# A nanobody against the helical face of a YdhG-like protein

A tryptophan, set on a helix among leucines and lysines, was the landmark of this site. It belonged to a YdhG-like domain-containing protein, of which our target may be a single domain, and the binder facing it was a nanobody. No experimental measurements were used: every structure and every effect on binding was a computational prediction.

The target sequence: MGKQGPMPSFETIDDYIAHQPKPVQAVLQELRTIIKEAAPDTVEVLNYKVPAFTLVPGGKRDQQIMMAGYAKFVGFYPFPTVMTAFKEELTGYKTGKGSVQFPLDKPLPKDLIKRMVIYRHQEILKNWKSGLKTE

The starting nanobody: QVQLQESGGGLVQAGGSLRLSCAASGRTFSIYAMGWFRQAPGTEREFVAAIGKTIGSTYYADSVKGRFTISIDKAKNTVYLQMNSLKPEDTAVYYCAAATVSGGRGSKTYWGQGTQVTVSS

This is the structural model for those sequences.
């Protein structure tokens, strides 16, 4: 019995996507599919109306990847360290510290997105091993 | 609580192969990664390999890359370490580890009791 009551906060990513303009819906669904292909067992959540994919069980915002719809693009939030690691491959896109914008009228870079998701997961593994042993 | 049981250790000649297994039981839904560490006499425990339970990403120590392969059977909550081209330097007690997200921040790690691997010249 762990689910929310009937509050209209869009309890799922499906609800969030359904309330976006149709062109945004299509791109969000495609991005969601790419993320799930890279990380099949992620848990989908909504953080204050922002779709997120939890990379580890019970993971909080620093262990999540997020996406959001906007009027002219979809935002992808793979975490700041990933943005740094893929900086050269991202030069054709508008970027922020932890974000990249994917225009609605261009194909999503499927392979790049998958590699960014996998990279973030590997960082979480590296952090685990570093916390257990110091040489 | 998570309990880990290793198996598959033993004596093998240099150049040989072994496959270690580690079965997890208990609150396995909280596990996000499993891995292997090893400790030879007179040394500190060192990392060998890890695999993400959910995503399946792998990470290896440089000393074992290309020779060891980590894999997971999620349905059985069992991780494997296939060790090929074994060297005497691989002789150690091998420990299975599982990483969980605890009720607080950060990771809690559970350990197996270890299984001896001895590689003879």
């Amino acid at each position: 019995m762990g689910k929310q009551g009937p509050m209209p906060s869009f309890e799922t990513i499906d609800d969030y996507i359904a309330h976006q303009p149709k062109p945004v819906q299509a791109v969000l669904q495609e991005l969601r599919t790419i993320i799930k292909e890279a990380a099949p067992d992620t848990v989908e959540v909504l953080n204050y109306k922002v779709p997120a994919f939890t990379l580890v069980p019970g993971g909080k915002r620093d262990q999540q990847i997020m996406m959001a719809g906007y009027a002219k693009f979809v935002g992808f939030y793979p975490f700041p360290t990933v943005m740094t690691a893929f900086k050269e491959e991202l030069t054709g896109y508008k970027t922020g510290k932890g974000s990249v914008q994917f225009p609605l009228d261009k194909p999503l870079p499927k392979d790049l997105i998958k590699r960014m998701v996998i990279y973030r997961h590997q960082e979480i593994l590296k952090n685990w091993k570093s916390g257990l042993k110091t040489e | 609580q998570v309990q880990l049981q290793e198996s598959g250790g033993g004596l093998v000649q240099a150049g040989g192969s072994l496959r270690l297994s580690c079965a997890a039981s208990g609150r396995t839904f909280s596990i996000y990664a499993m891995g292997w560490f090893r400790q030879a006499p007179g040394t500190e425990r060192e990392f060998v390999a890890a695999i993400g339970k959910t995503i399946g990403s792998t990470y290896y120590a440089d000393s074992v890359k290309g020779r060891f392969t980590i894999s997971i059977d999620k349905a059985k909550n069992t991780v494997y370490l296939q060790m090929n081209s074994l060297k005497p330097e691989d002789t150690a007690v091998y420990y299975c580890a599982a990483a969980t997200v605890s009720g607080g921040r950060g990771s809690k790690t559970y350990w197996g009791q270890g299984t001896q691997v001895t590689v003879s010249s």

Residues were numbered sequentially along each chain, without an antibody scheme. In the starting model, the target's tryptophan, W128, met the binder's A33, A50, A97, A99 and T109. CDR2 lay along the same helix, CDR1 reached the target's V56–P57 loop, and framework residues covered K129 and L132. At the edge, the binder's K74 formed a salt bridge with the target's D41.

A script chose the changes, always in the binder. Each mutant was built on the best design so far, the incumbent, and compared with it.

## CDR2 and CDR3 along the helix

We began with S57T, R105P and T109A together. In CDR2, S57 had hydrogen-bonded to the target's H121 and rested against Q122. In CDR3, R105 had no steady partner, while T109 hydrogen-bonded to W128 and touched L132. Of the two designs, the incumbent was the better predicted binder. The mutant could not be placed reliably on the target. Alanine cannot make threonine's side-chain hydrogen bond, and proline restricts a loop, but no single change could be blamed.

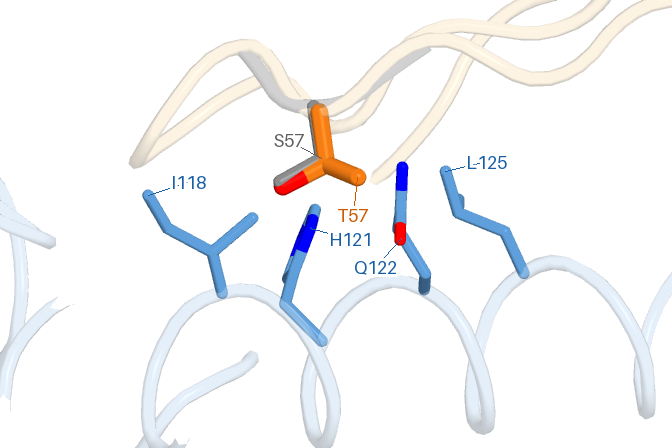
S57T near the target's H121, Q122 and L125, with the mutant laid onto the earlier pose; in close-ups the old side chain is gray, the new one orange and the target's residues blue. The close-ups each come from a single predicted structure, whose polar contacts are dashed; the description keeps to bonds found in a majority of the models.

Next came I55W, A98K and T109F. I55, in CDR2, had sat against the target's A39 and H121; A98, in CDR3, had grazed W128; and T109 had its contacts with W128 and L132. Applied to the incumbent, the set was predicted to disfavor binding. No dependable pose emerged. All the replacements were larger, so crowding was plausible, though we could not say where.

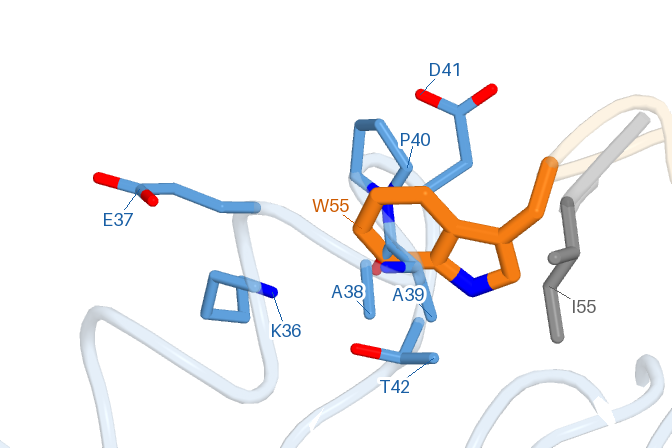
I55W laid onto the earlier pose, beside the target's A38, A39, P40 and D41.

G52F changed a CDR2 glycine that had only brushed the target's H121 and L125. With it included, the binder was expected to underperform the incumbent. Its placement was uncertain, leaving no contacts to explain the result. The verdict applied to this ring among these particular neighbors.

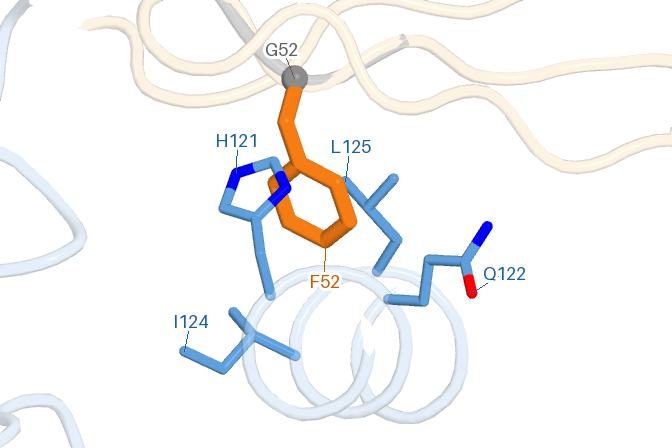
G52F laid onto the earlier pose, near the target's H121, Q122, I124 and L125.

Further along CDR2, Y59L replaced a tyrosine lying against the target's K126 and K129. Between mutant and incumbent, the prediction favored the mutant. Leucine kept both lysines and added L125. A lysine's long carbon stem is a good nonpolar surface, and the branched leucine probably fitted better between those stems and the target's leucine. We carried Y59L forward.

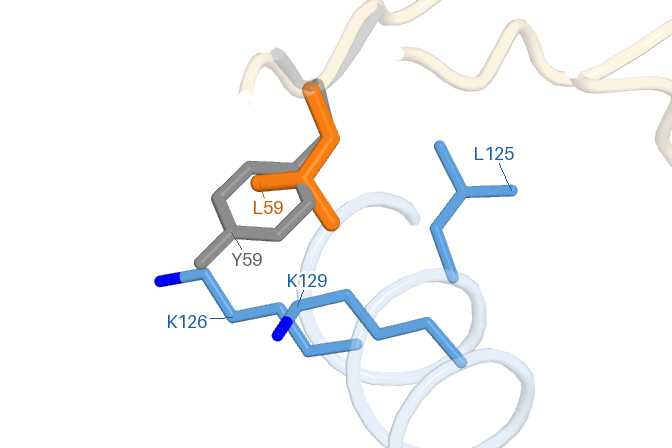
Y59L with the target's L125, K126 and K129.

## Between the V56 loop and the helix

In CDR1, Y32W exchanged a tyrosine that, in the incumbent, leaned on the target's V56 and P57. The change was computed to favor binding. Tryptophan held those contacts and also reached I124 and W128, although the binder's A33 slipped off W128 and its V101 off V56. The broader ring apparently bridged loop and helix well enough to cover those losses. This mutant became the incumbent.

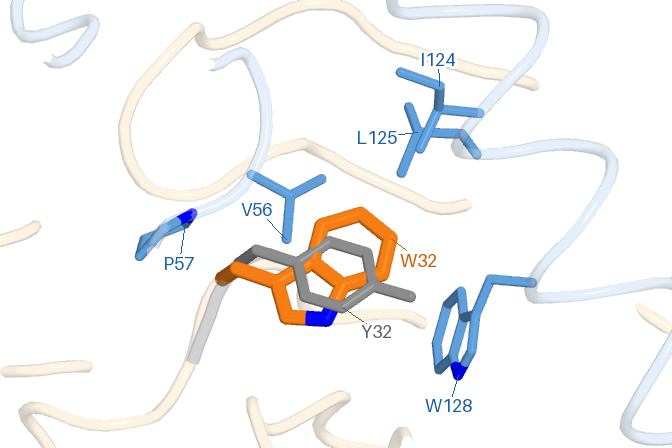
Y32W among the target's V56, P57, I124 and W128.

Then we had G52F, S57V and T109N in combination. G52 had skimmed the target's H121 and L125, S57 had touched and hydrogen-bonded to H121, and T109 still engaged W128 and L132. With these included, the binder was predicted to outbind the incumbent by a wide margin.

F52 now nestled among V56, H121, I124 and L125. V57 gave up the hydrogen bond and lay against Q122, while N109 preserved threonine's contacts. The binder's A33 regained W128 and A50 picked up L125, but T58 lost a backbone hydrogen bond to Q122 and L59 let go of K129. Filling a largely nonpolar hollow was an attractive explanation, although this mutant alone could not assign credit. Since G52F had fared poorly before, its setting seemed to matter: positions 32, 57, 59 and 109 all differed now. The whole set was kept.

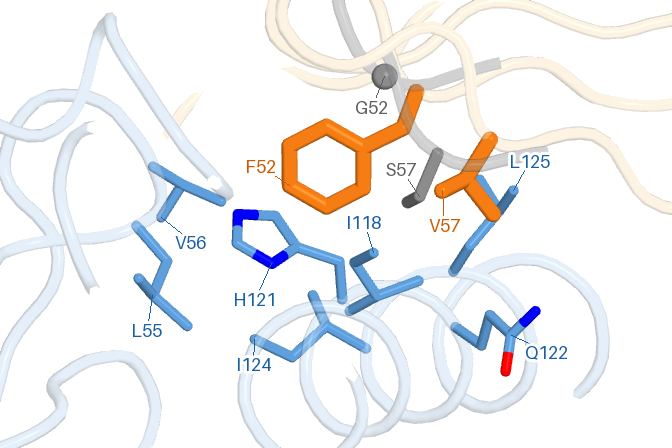
G52F and S57V beside the target's V56, H121, Q122, I124 and L125.

## CDR2 from D41 to L125

T54I altered a CDR2 threonine that rested on the target's D41. Here the better modelled binder was the incumbent. Isoleucine still touched D41, and the binder's L59 recovered K129. A larger greasy group may have been a poor neighbor for a carboxylate that prefers water or polar partners.

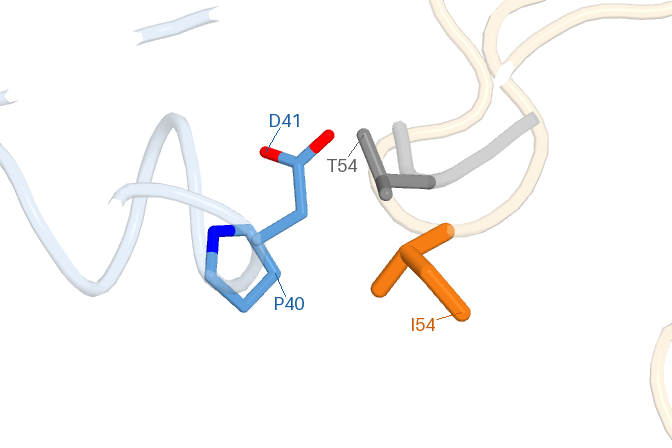
T54I next to the target's P40 and D41.

F52G removed the ring that lay among the target's V56, H121, I124 and L125. On the incumbent, this was predicted to disfavor binding heavily. Glycine only grazed L125. The binder's T58 and L59 gained contacts with Q122, while F37 lost K129. This reversal isolated position 52: in this setting the phenylalanine mattered greatly, presumably by filling the hollow.

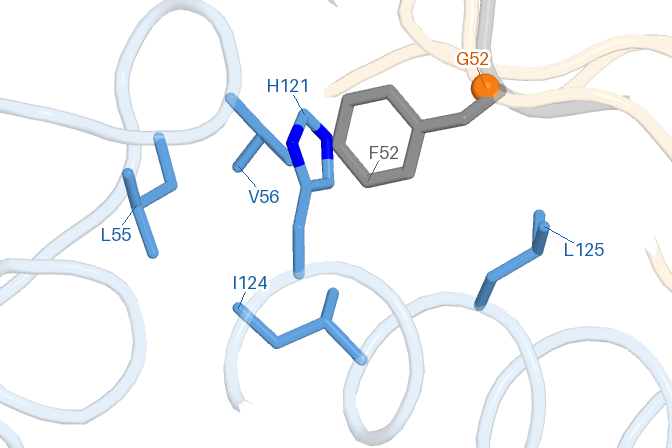
F52G with the target's V56, H121, I124 and L125.

A50L enlarged a CDR2 alanine tucked against the target's L125 and W128. Carrying it, the binder was expected to fall far short of the incumbent. The model found no convincing pose. Leucine suited the nonpolar chemistry, so the likely trouble was lack of room.

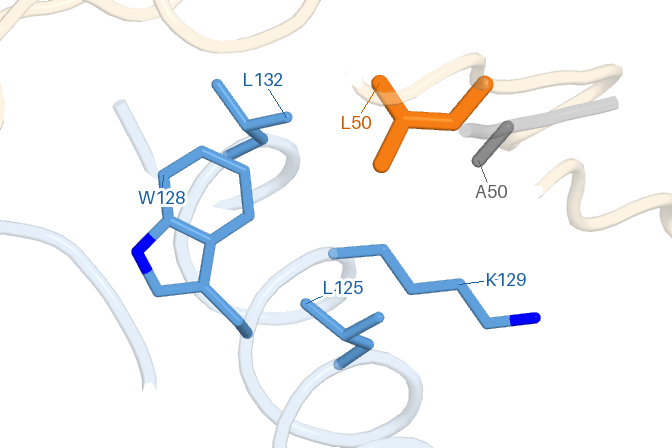
A50L facing the target's L125, W128, K129 and L132.

F52V put a small branched side chain in place of the ring touching V56, H121, I124 and L125. Of the pair, the incumbent was by far the stronger predicted binder. Valine retained only L125, and the binder's L59 regaining K129 did not make up for it. Taken with glycine, this suggested that the hollow needed reach as well as hydrophobicity.

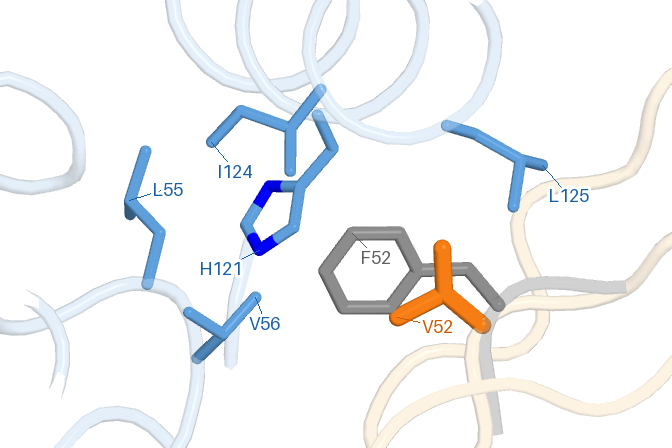
F52V near the target's V56, H121, I124 and L125.

## CDR1 and the tip of CDR2

W32M replaced the CDR1 tryptophan spanning the target's V56, P57, I124 and W128. The computed effect on binding was strongly unfavorable. No trustworthy pose remained. Methionine is nonpolar but narrow and flexible, and the order of tryptophan, tyrosine and methionine suggested that a broad, rigid face served best.

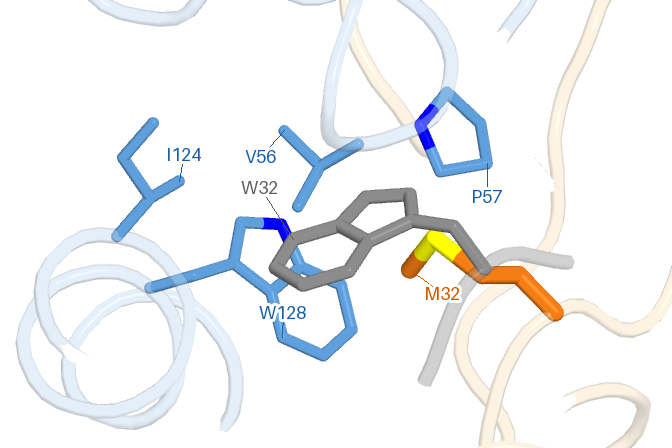
W32M with the target's V56, P57, I124 and W128.

T54A trimmed the threonine beside the target's D41. With this change, the binder was predicted to track the incumbent closely. Alanine still touched D41, so threonine's hydroxyl appeared dispensable, and isoleucine's earlier trouble looked more like a matter of nonpolar bulk. We kept T54.

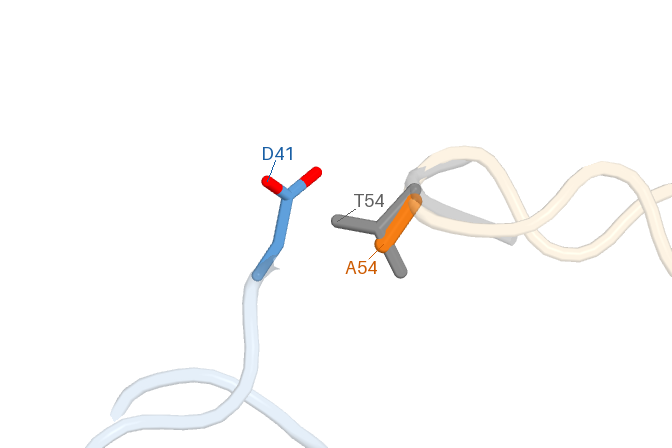
T54A beside the target's D41.

## CDR3 over W128

A97L, G104K and S107R arrived together in CDR3. A97 had pressed against the target's W128, G104 had no lasting contact, and S107 had brushed W128. The incumbent was much the better binder in the prediction. L97 touched W128 and L132, K104 found no steady partner, and R107 lay on V56 and hydrogen-bonded to Q63, while the binder's F37 lost K129. Those added contacts did not explain the decline. Crowding at position 97 was possible, but was never tested separately.

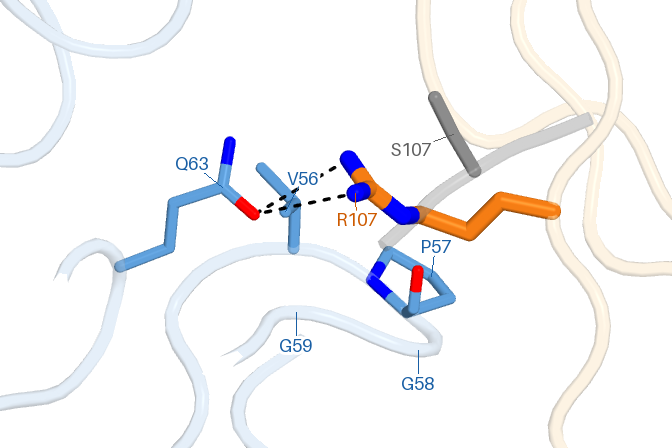
S107R near the target's V56, P57 and Q63, with the old binder laid onto the new pose.

G104S changed that unengaged CDR3 glycine alone. It was computed to be essentially binding-neutral. Serine just reached the target's K60, probably too glancingly to matter, and the incumbent stayed.

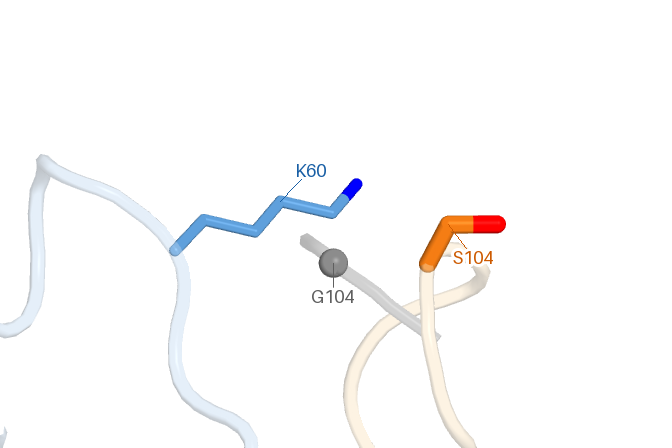
G104S near the target's K60.

A99L lengthened another CDR3 alanine lying against the target's W128. With leucine there, the binder was expected to trail the incumbent badly. The complex could not be modelled with confidence. As at position 50, a methyl group may have been about all the space allowed.

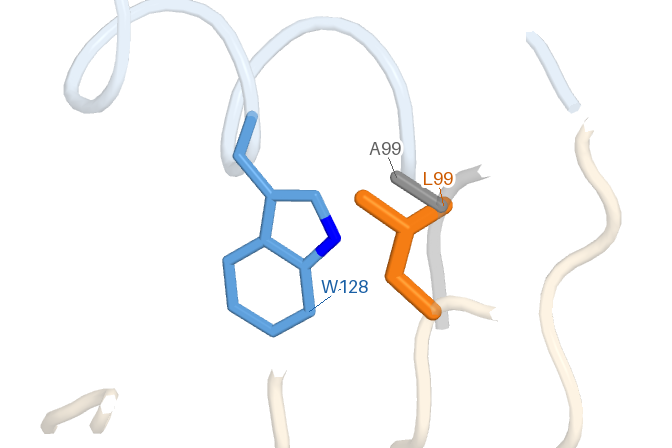
A99L against the target's W128.

## The H121 flank and the floor beneath W128

I55V shortened the CDR2 isoleucine that touched the target's A39 and H121. Neither design came out as the better predicted binder. Valine kept both contacts, while the binder's V57 gained I118 and L59 gained K129. Either branched side chain seemed adequate, and I55 remained.

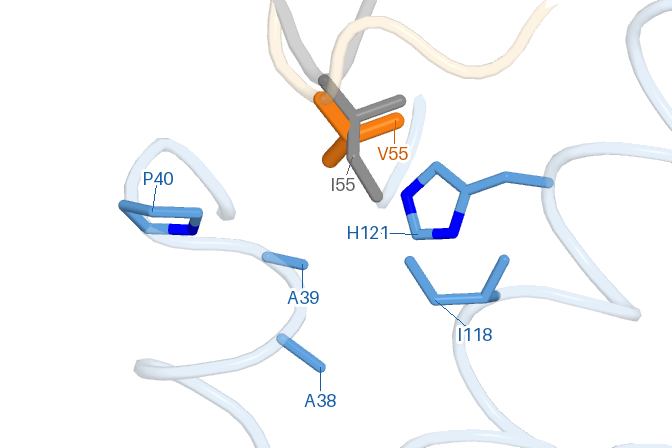
I55V with the target's A39, I118 and H121.

M34F, G104S and S107T combined a CDR1 change with changes in CDR3. M34 and S107 had only skimmed the target's W128, and G104 had no regular partner. Applied together, they left predicted binding about where it was. F34 and T107 still grazed W128, and S104 brushed K60. These positions probably contributed little directly, and the set was not adopted.

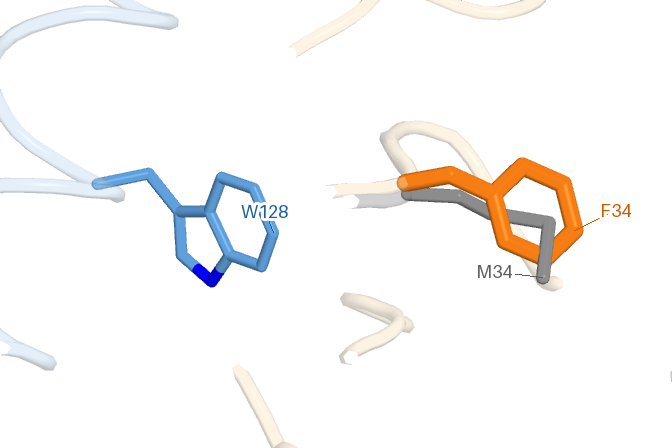
M34F near the target's W128.

G35R replaced a CDR1 glycine in faint contact with the target's W128. With it included, the binder was predicted to perform far below the incumbent. There was no reliable pose. A long, charged side chain probably had neither room nor a suitable partner where the tryptophan settled.

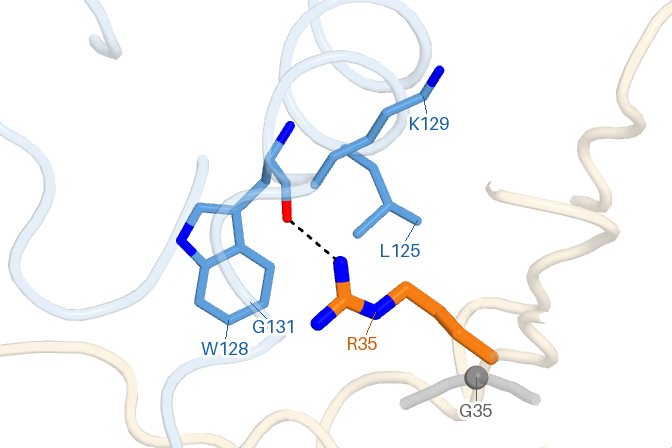
G35R near the target's L125, W128, K129 and G131.

## What the target wanted

The best design carried Y32W, G52F, S57V, Y59L and T109N. It had a confidently modelled interface and was predicted to bind far better than the start.

Its sequence: QVQLQESGGGLVQAGGSLRLSCAASGRTFSIWAMGWFRQAPGTEREFVAAIFKTIGVTLYADSVKGRFTISIDKAKNTVYLQMNSLKPEDTAVYYCAAATVSGGRGSKNYWGQGTQVTVSS

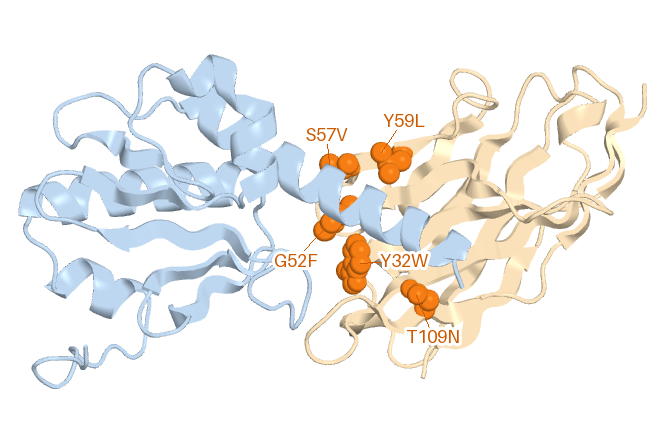
The whole final complex, with the target pale blue, the binder pale orange and the side chains that differ from the start as orange spheres.

The predictions favored large aromatic side chains between the target's V56 loop and its helix: tryptophan at binder position 32, reaching W128, and phenylalanine at 52, against H121, I124 and L125. That phenylalanine paid off only alongside the other retained changes. Leucine suited position 59, over L125 and K126.

Directly against W128, they favored leaving room, with glycine at 35, alanine at 50 and 99 and, less certainly, alanine at 97. Position 54 accepted threonine or alanine, and 55 accepted isoleucine or valine. V57 and the hydrogen-bonding N109 belonged to the best combination, but their own worth was never isolated. The binder's framework contacts with K129 and L132, and its K74 salt bridge to D41, were present but untested.

What the predictions warned against was shrinking the aromatics, placing greasy bulk beside D41, and filling the space that W128 needed for itself.